Substitutions in a nanobody against an Amycolatopsis crystallin domain protein

The starting design is a 119-residue nanobody (VHH) set against a mostly looped face of its target, a Streptomyces killer toxin-like beta/gamma crystallin domain-containing protein from an unclassified Amycolatopsis. All structures and outcomes here are computed, and none is confirmed by experiment. Numbering is sequential along each chain and follows no antibody scheme.

Target sequence, possibly one domain of the protein: MSIVIPVGVAEATDIVPCAGRDDFLNITVHPINDSSYEQCFANAGVHSVYNKWGNGGAMWLDKFWTGNNRVQWYGDGRWQPENPVDKWVLFSFPGHPGGVRIEQIRIL

Starting binder sequence: QVQLVESGGGLVQPGGSLRLSCAASGSIASMDLLGWYRQAPGEQRESVASMKSSGKGFYADSVKGRFTISRDNAKNTVALQMNSLKPEDTAVYYCHAVDVPYDGGEQYWGQGTQVTVSS

Predicted complex (target, then binder):
């Protein structure tokens, strides 16, 4: 079954409490016209990024801390960056004050 | 707005030590992250060490236990102490700073300083 559900196409929802953990992937996101909040992830795989109060709707990524993880995000029709963001990095989006679109985030 | 200038690179024998310093033209006390990256010829730039505003440091597995990141807010400097150097540490080392306010973010890079560990 893992062959049928490879990391790049499978949704593995492993949202965990951030709890001050520096080793977790910590993304700061917001729905349109709403406040930003954090979501944390601990395990390898592809994770959906969705509004915690509802189904669907565009989400915007403000920044993320990779922790002990190598990371890519899916938005605007592609996985990016091509070379995954290294562990222990705070990644930001200069020139994008409202953040960038995000649908999924991947821990490699 | 913030300029970063590295210094302290050079040629060193395996097992030796170097201390890199990065001078900033503006305050580093408010930066969300300070860090050091390196790039060897033909390789992609990789994160080496980083420090959150709390002062807590984080390190790539390849340098953990050998390298130490530190800062001096009064002098607006961030440093990388590199001990037990190996030929694999040969690279251009870059100072990096991230400032991510509510309305956007800025990243700042130095121009780099060469570290060569001769085998």
């Amino acid at each position: 079954m893992s062959i049928v559900i490879p990391v790049g196409v499978a949704e593995a929802t492993d949202i965990v409490p951030c709890a001050g953990r520096d080793d977790f992937l910590n993304i700061t996101v917001h729905p349109i016209n709403d406040s930003s909040y954090e979501q944390c992830f601990a395990n390898a795989g592809v994770h959906s990024v969705y509004n915690k109060w509802g189904n669907g709707g565009a989400m915007w990524l403000d920044k993320f801390w990779t922790g002990n993880n190598r990371v890519q995000w899916y938005g605007d029709g592609r996985w990016q960056p091509e070379n995954p963001v290294d562990k222990w990095v705070l990644f930001s989006f200069p020139g994008h004050p409202g953040g960038v679109r995000i649908e999924q985030i991947r821990i490699l | 707005q913030v300029q970063l200038v590295e210094s302290g690179g050079g040629l060193v024998q395996p097992g030796g030590s170097l201390r890199l310093s990065c001078a900033a033209s503006g305050s580093i006390a408010s930066m969300d992250l300070l860090g050091w990256y390196r790039q060897a010829p033909g390789e992609q730039r990789e994160s080496v060490a980083s420090m959150k505003s709390s002062g807590k440091g984080f390190y790539a597995d390849s340098v953990k236990g050998r390298f130490t990141i530190s800062r001096d807010n009064a002098k607006n400097t961030v440093a990388l102490q590199m001990n037990s150097l190996k030929p694999e540490d040969t690279a251009v080392y870059y100072c990096h700073a991230v400032d991510v306010p509510y309305d956007g973010g800025e990243q700042y890079w130095g121009q780099g300083t060469q570290v060569t560990v001769s085998s």

In CDR2, the binder's Lys52 and Lys56 form salt bridges with the target's Asp22, and Phe58 rests against the target's Asp22, Trp65 and Trp88. Binder residues Ser50 and Tyr59 both hydrogen bond to that Trp88. The binder's Leu33 in CDR1 and Val98 in CDR3 meet the target's Leu90, while Val100 and Gln107 of CDR3 reach the target's Ser92. Framework residues Gln44 and Ser47 hydrogen bond to the target's Asn83 and Asp86, respectively. Each design is made from the best one so far, called the template, and compared with it.

After K52Q in CDR2, the binder is predicted to show a large loss in affinity relative to the template. Lys52 pairs with the target's Asp22 and lies against its Trp65, whereas the glutamine variant finds no reliable placement on the target. Glutamine can hydrogen bond but carries no charge, so the missing salt bridge is a likely cause.

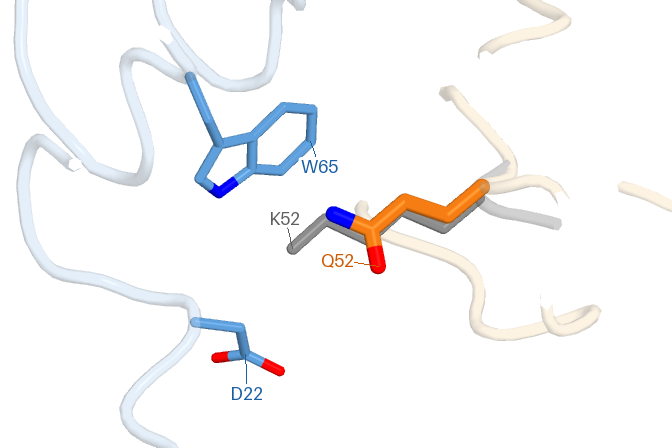
K52Q beside the target's Asp22 and Trp65, with the old side chain in gray, the new one in orange and target residues in blue. The close-ups each come from a single predicted structure, whose polar contacts are dashed; the discussion ignores those that don't recur across predictions.

With L33I in CDR1, the modelled binder appears to bind about as tightly as the template. Leucine touches the target's Trp65, Val89 and Leu90, and isoleucine keeps Trp65 and Leu90. The two side chains are alike in size and hydrophobicity, and the Val89 contact seems to matter little. The template keeps leucine.

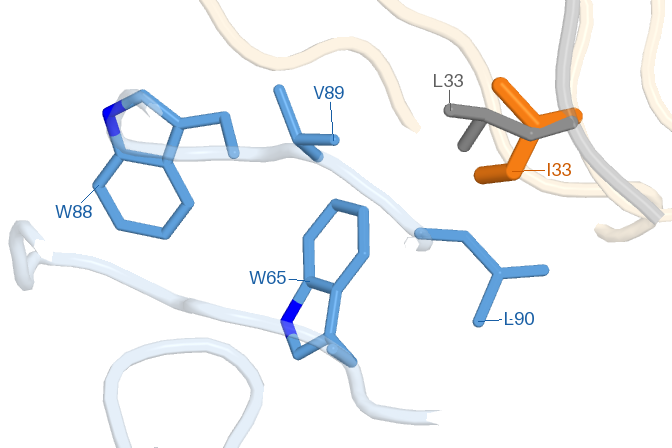
L33I with the target's Trp65, Trp88, Val89 and Leu90.

Versus the template, the V98S variant is predicted to be much the weaker binder. Val98 in CDR3 sits against the target's Leu90, and with serine the complex no longer settles into a convincing arrangement. A small hydroxyl-bearing side chain is probably a poor partner for that nonpolar leucine.

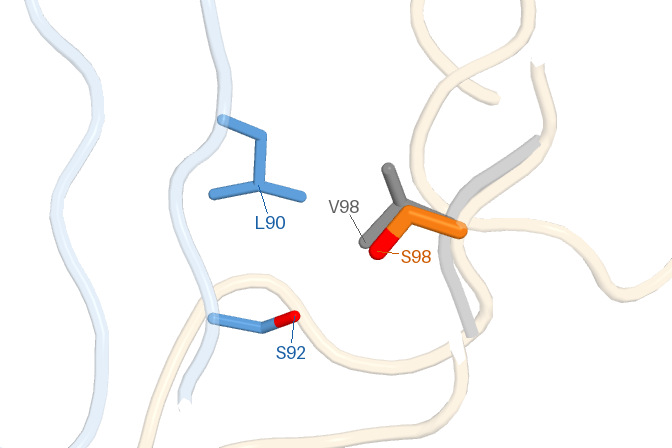
V98S laid onto the template's pose, near the target's Leu90 and Ser92.

V100L vs. the template: stronger in the prediction. At this CDR3 position, valine contacts the target's Lys63 and Ser92, and leucine keeps both while also reaching Leu90. The longer side chain plausibly buries more nonpolar surface. This design becomes the template.

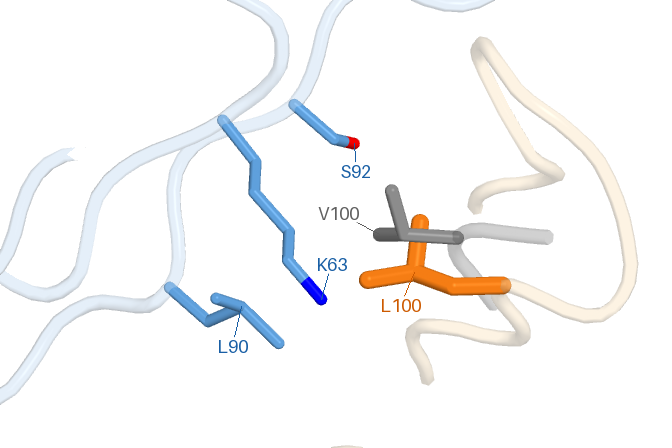
V100L with the target's Lys63, Leu90 and Ser92.

After F58Y, L100G and D103Y together, the computed affinity falls far below the template's. Beforehand, Phe58 lies against the target's Asp22, Trp65 and Trp88, Leu100 against its Lys63, Leu90 and Ser92, and Asp103 against its Pro97. The variant has no dependable binding geometry. It adds a hydroxyl in CDR2, strips a side chain from CDR3 and introduces a bulky ring nearby, and these effects cannot be separated.

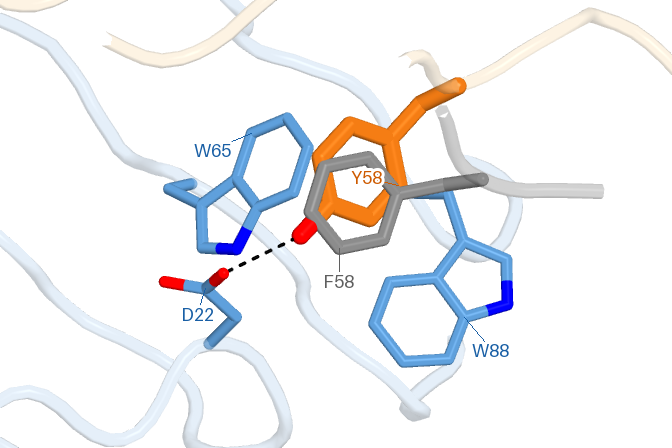
F58Y, one substitution in this design, with the target's Asp22, Trp65 and Trp88.

With G104H in CDR3, the binder is expected to hold the target about as tightly as the template does. Glycine only grazes the target's Ser92, Phe93, Pro94, His96 and Pro97. Histidine hydrogen bonds to the backbone of the target's Asp62 and Pro97 and presses against those residues and His96. These contacts bring no net gain, perhaps because burying a polar ring or giving up glycine's backbone freedom offsets them. Glycine stays.

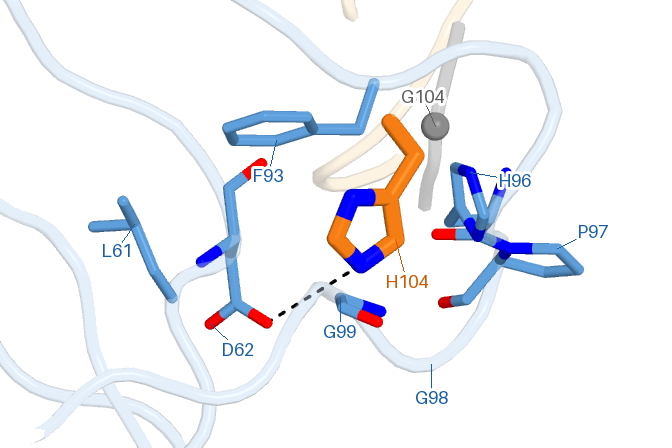
G104H among target residues including Asp62, Phe93, His96 and Pro97.

Versus the template, the D103P variant is modelled as a far stronger binder. Aspartate and proline both touch the target's Pro97 from this CDR3 position, but the binder's Gln107 now gains a hydrogen bond to the backbone of the target's Ser92. Proline restricts the backbone and may hold CDR3 in a favorable shape. It also removes a charge from beside a nonpolar ring. The template now carries V100L and D103P.

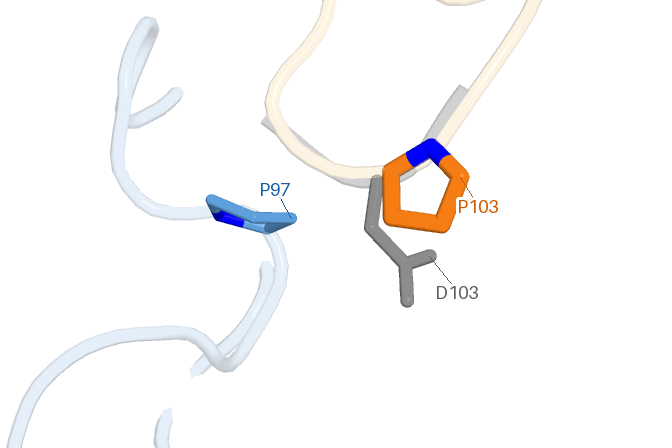
D103P next to the target's Pro97.

I28V vs. the template: much weaker, as predicted. Ile28 in CDR1 has no lasting contact with the target, yet the valine variant cannot be placed with confidence. The contacts do not explain this, though the isoleucine may support CDR1 from within.

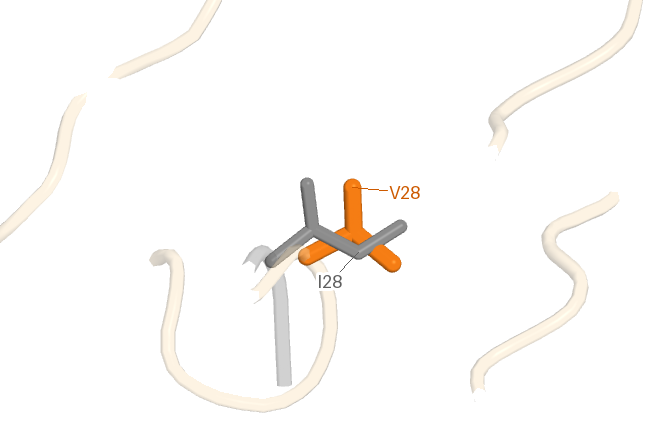
I28V laid onto the template's pose, with no target residue close enough to draw.

After L33N, G57T and Q107N, the binder is expected to lose much of the template's affinity. In the template, Leu33 touches the target's Trp65 and Leu90, and Gly57 in CDR2 makes no regular contact. Gln107 hydrogen bonds to the target's Ser92, including its backbone, and leans on Pro94. The variant's position on the target is uncertain, and this design cannot show which substitution is responsible.

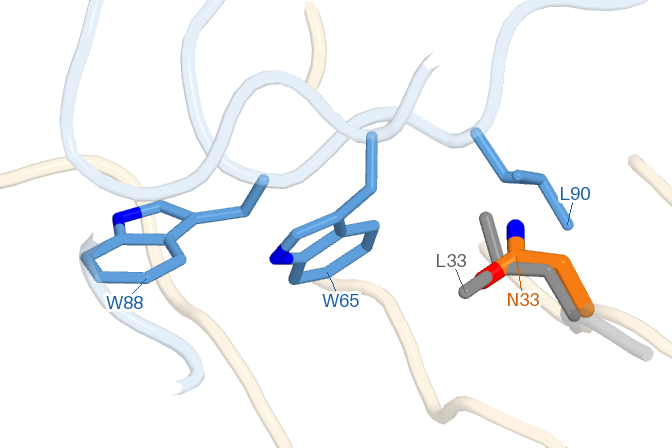
L33N from this design laid onto the template's pose, near the target's Trp65, Trp88 and Leu90.

With L33N alone, the binder appears in the model to bind far less tightly. Leucine's packing against the target's Trp65 and Leu90 gives way to a poorly defined complex. In this template, a polar amide seems unable to stand in for leucine, which could be enough to account for the preceding design as well.

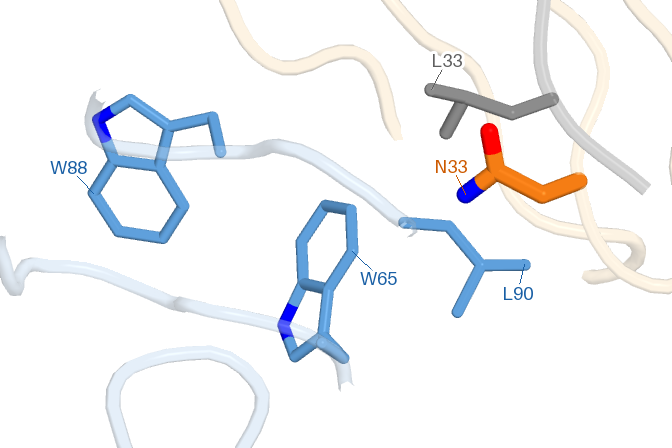
L33N with the target's Trp65, Trp88 and Leu90.

Versus the template, the Y59T variant is computed to be a much weaker binder. Tyr59 in CDR2 hydrogen bonds to the target's Trp88 through its own backbone, which threonine could also do, yet no trustworthy complex emerges. The contact alone gives no explanation. The aromatic ring may help brace this stretch of the binder.

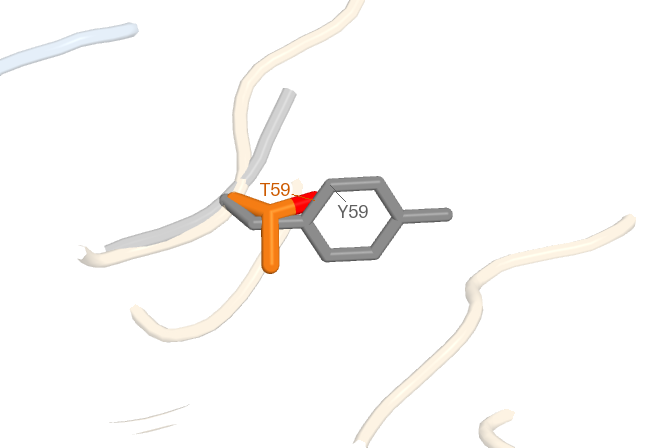
Y59T laid onto the template's pose, with no target residue near enough to be shown.

G104T vs. the template: predicted to be far weaker. Where glycine only brushes the target, threonine sits against its Phe93, His96 and Pro97, and the binder's Pro103 picks up the target's Asp62. However, the binder's Gln107 loses both its hydrogen bond to the Ser92 backbone and its contact with Pro94. Since the larger histidine is tolerated in an earlier template, size alone is an unlikely cause. Threonine's branching close to the backbone may shift CDR3, especially next to a proline.

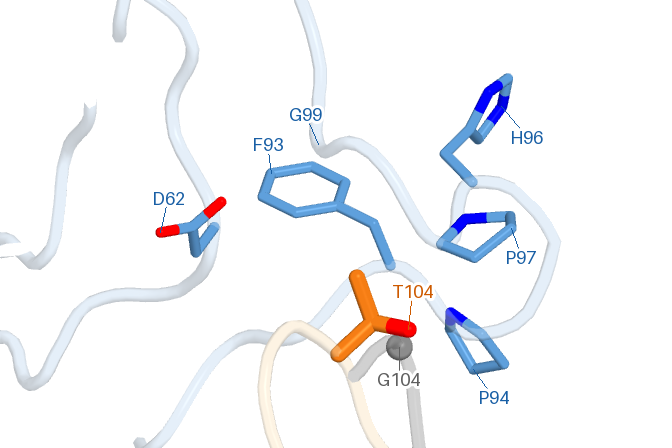
G104T among target residues including Asp62, Phe93, Pro94, His96 and Pro97.

After A29S, L33N and E106A, the modelled affinity drops steeply from the template's. Ala29 in CDR1 has no consistent target contact, Glu106 in CDR3 only skims the target's Pro94, and Leu33 meets its Trp65 and Leu90. No well-defined complex forms. This resembles L33N alone, so the other substitutions offer no evident rescue, and their own effects are unknown.

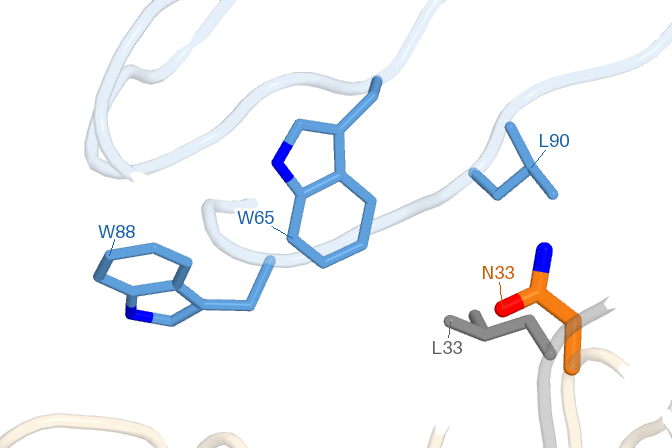
L33N from this design overlaid on the template's pose, with the target's Trp65, Trp88 and Leu90.

With K56S in CDR2, the binder is predicted to bind much less tightly. Lys56 forms a salt bridge with the target's Asp22, and the serine variant lacks a reliable docked position. Serine is short and neutral. Taken with K52Q, this suggests that neither lysine suffices without the other.

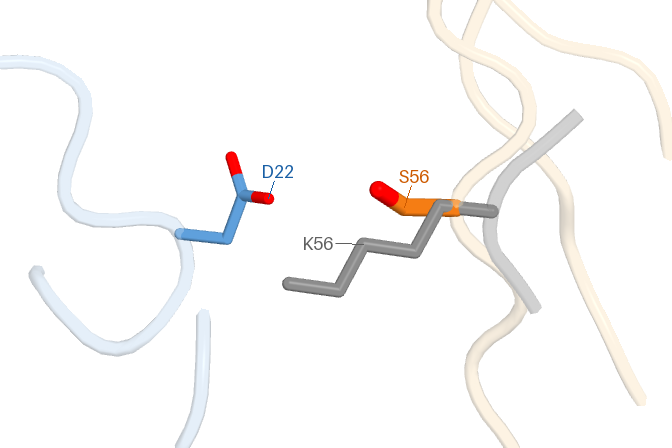
K56S beside the target's Asp22.

Versus the template, the F58L variant is expected to be by far the weaker binder. Phe58 in CDR2 spans the target's Asp22, Trp65 and Trp88, while leucine leaves the binding mode unresolved. Hydrophobicity alone seems insufficient, probably because leucine lacks the broad, flat ring that fits against the tryptophans.

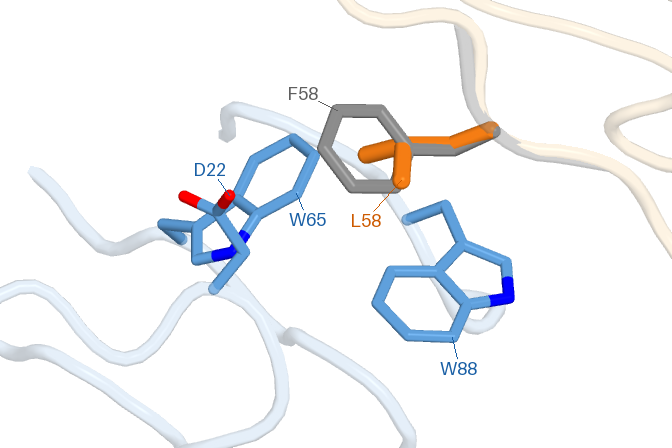
F58L laid onto the template's pose, with the target's Asp22, Trp65 and Trp88.

L33N, S53K and Q107N together vs. the template: stronger, by prediction. Asn33 keeps the target's Leu90 but loses Trp65. Position 53 in CDR2 has no persistent target contact as either serine or lysine. Asn107 keeps a hydrogen bond to the target's Ser92 and the contact with Pro94, but gives up the bond to the Ser92 backbone, which is evidently dispensable here. These contacts do not explain the gain.

The cost of L33N therefore depends on its surroundings. Lys53 is absent from the earlier Asn33 designs and might add attraction toward the target's Asp22, but it is never tested alone, and the design with both Asn33 and Asn107 also carries G57T. The gain belongs to the combination, which becomes the template.

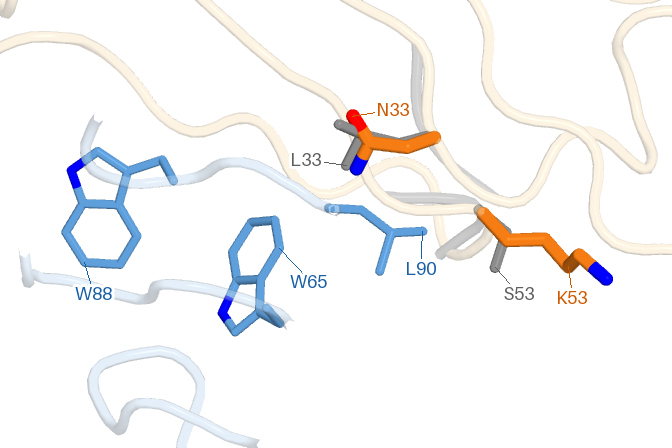
L33N and S53K with the target's Trp65, Trp88 and Leu90.

The best design overall carries L33N, S53K, V100L, D103P and Q107N, and is predicted to bind far more strongly than the starting design. Its confidently modelled interface keeps the CDR2 salt bridges and aromatic packing, and includes a salt bridge from framework Asp61 to the target's Lys87. Leu100 is no longer among its steady contacts.

Final binder sequence: QVQLVESGGGLVQPGGSLRLSCAASGSIASMDNLGWYRQAPGEQRESVASMKKSGKGFYADSVKGRFTISRDNAKNTVALQMNSLKPEDTAVYYCHAVDLPYPGGENYWGQGTQVTVSS

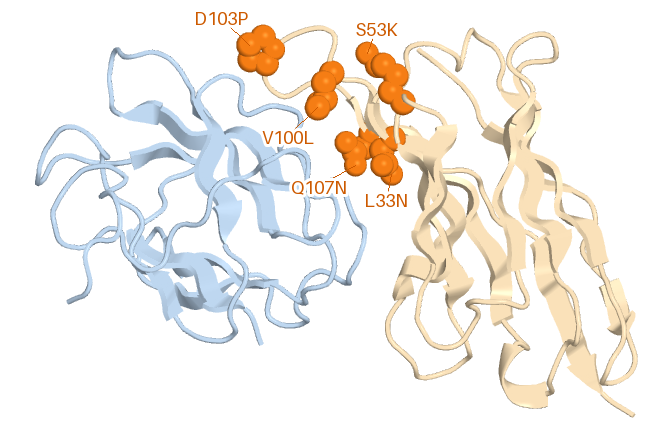
The whole final complex, with the target in pale blue, the binder in pale orange and side chains that differ from the start as orange spheres.

For this target, the predictions favor positive charge at binder positions 52 and 56 facing the target's Asp22, phenylalanine at 58 against its Trp65 and Trp88, and a nonpolar side chain at 98 against its Leu90. In CDR3 they prefer leucine to valine at 100 and proline to aspartate at 103, with glycine kept at 104 and an amide at 107 to hydrogen bond with the target's Ser92. Position 33 accepts leucine or isoleucine, while asparagine is favored only in the company of Lys53 and Asn107. The predictions argue against neutralizing either Asp22-facing lysine, and against leucine at 58, serine at 98 and threonine at 104. They also favor retaining the binder's Ile28 and Tyr59, whose side chains seem to matter in ways their target contacts do not reveal.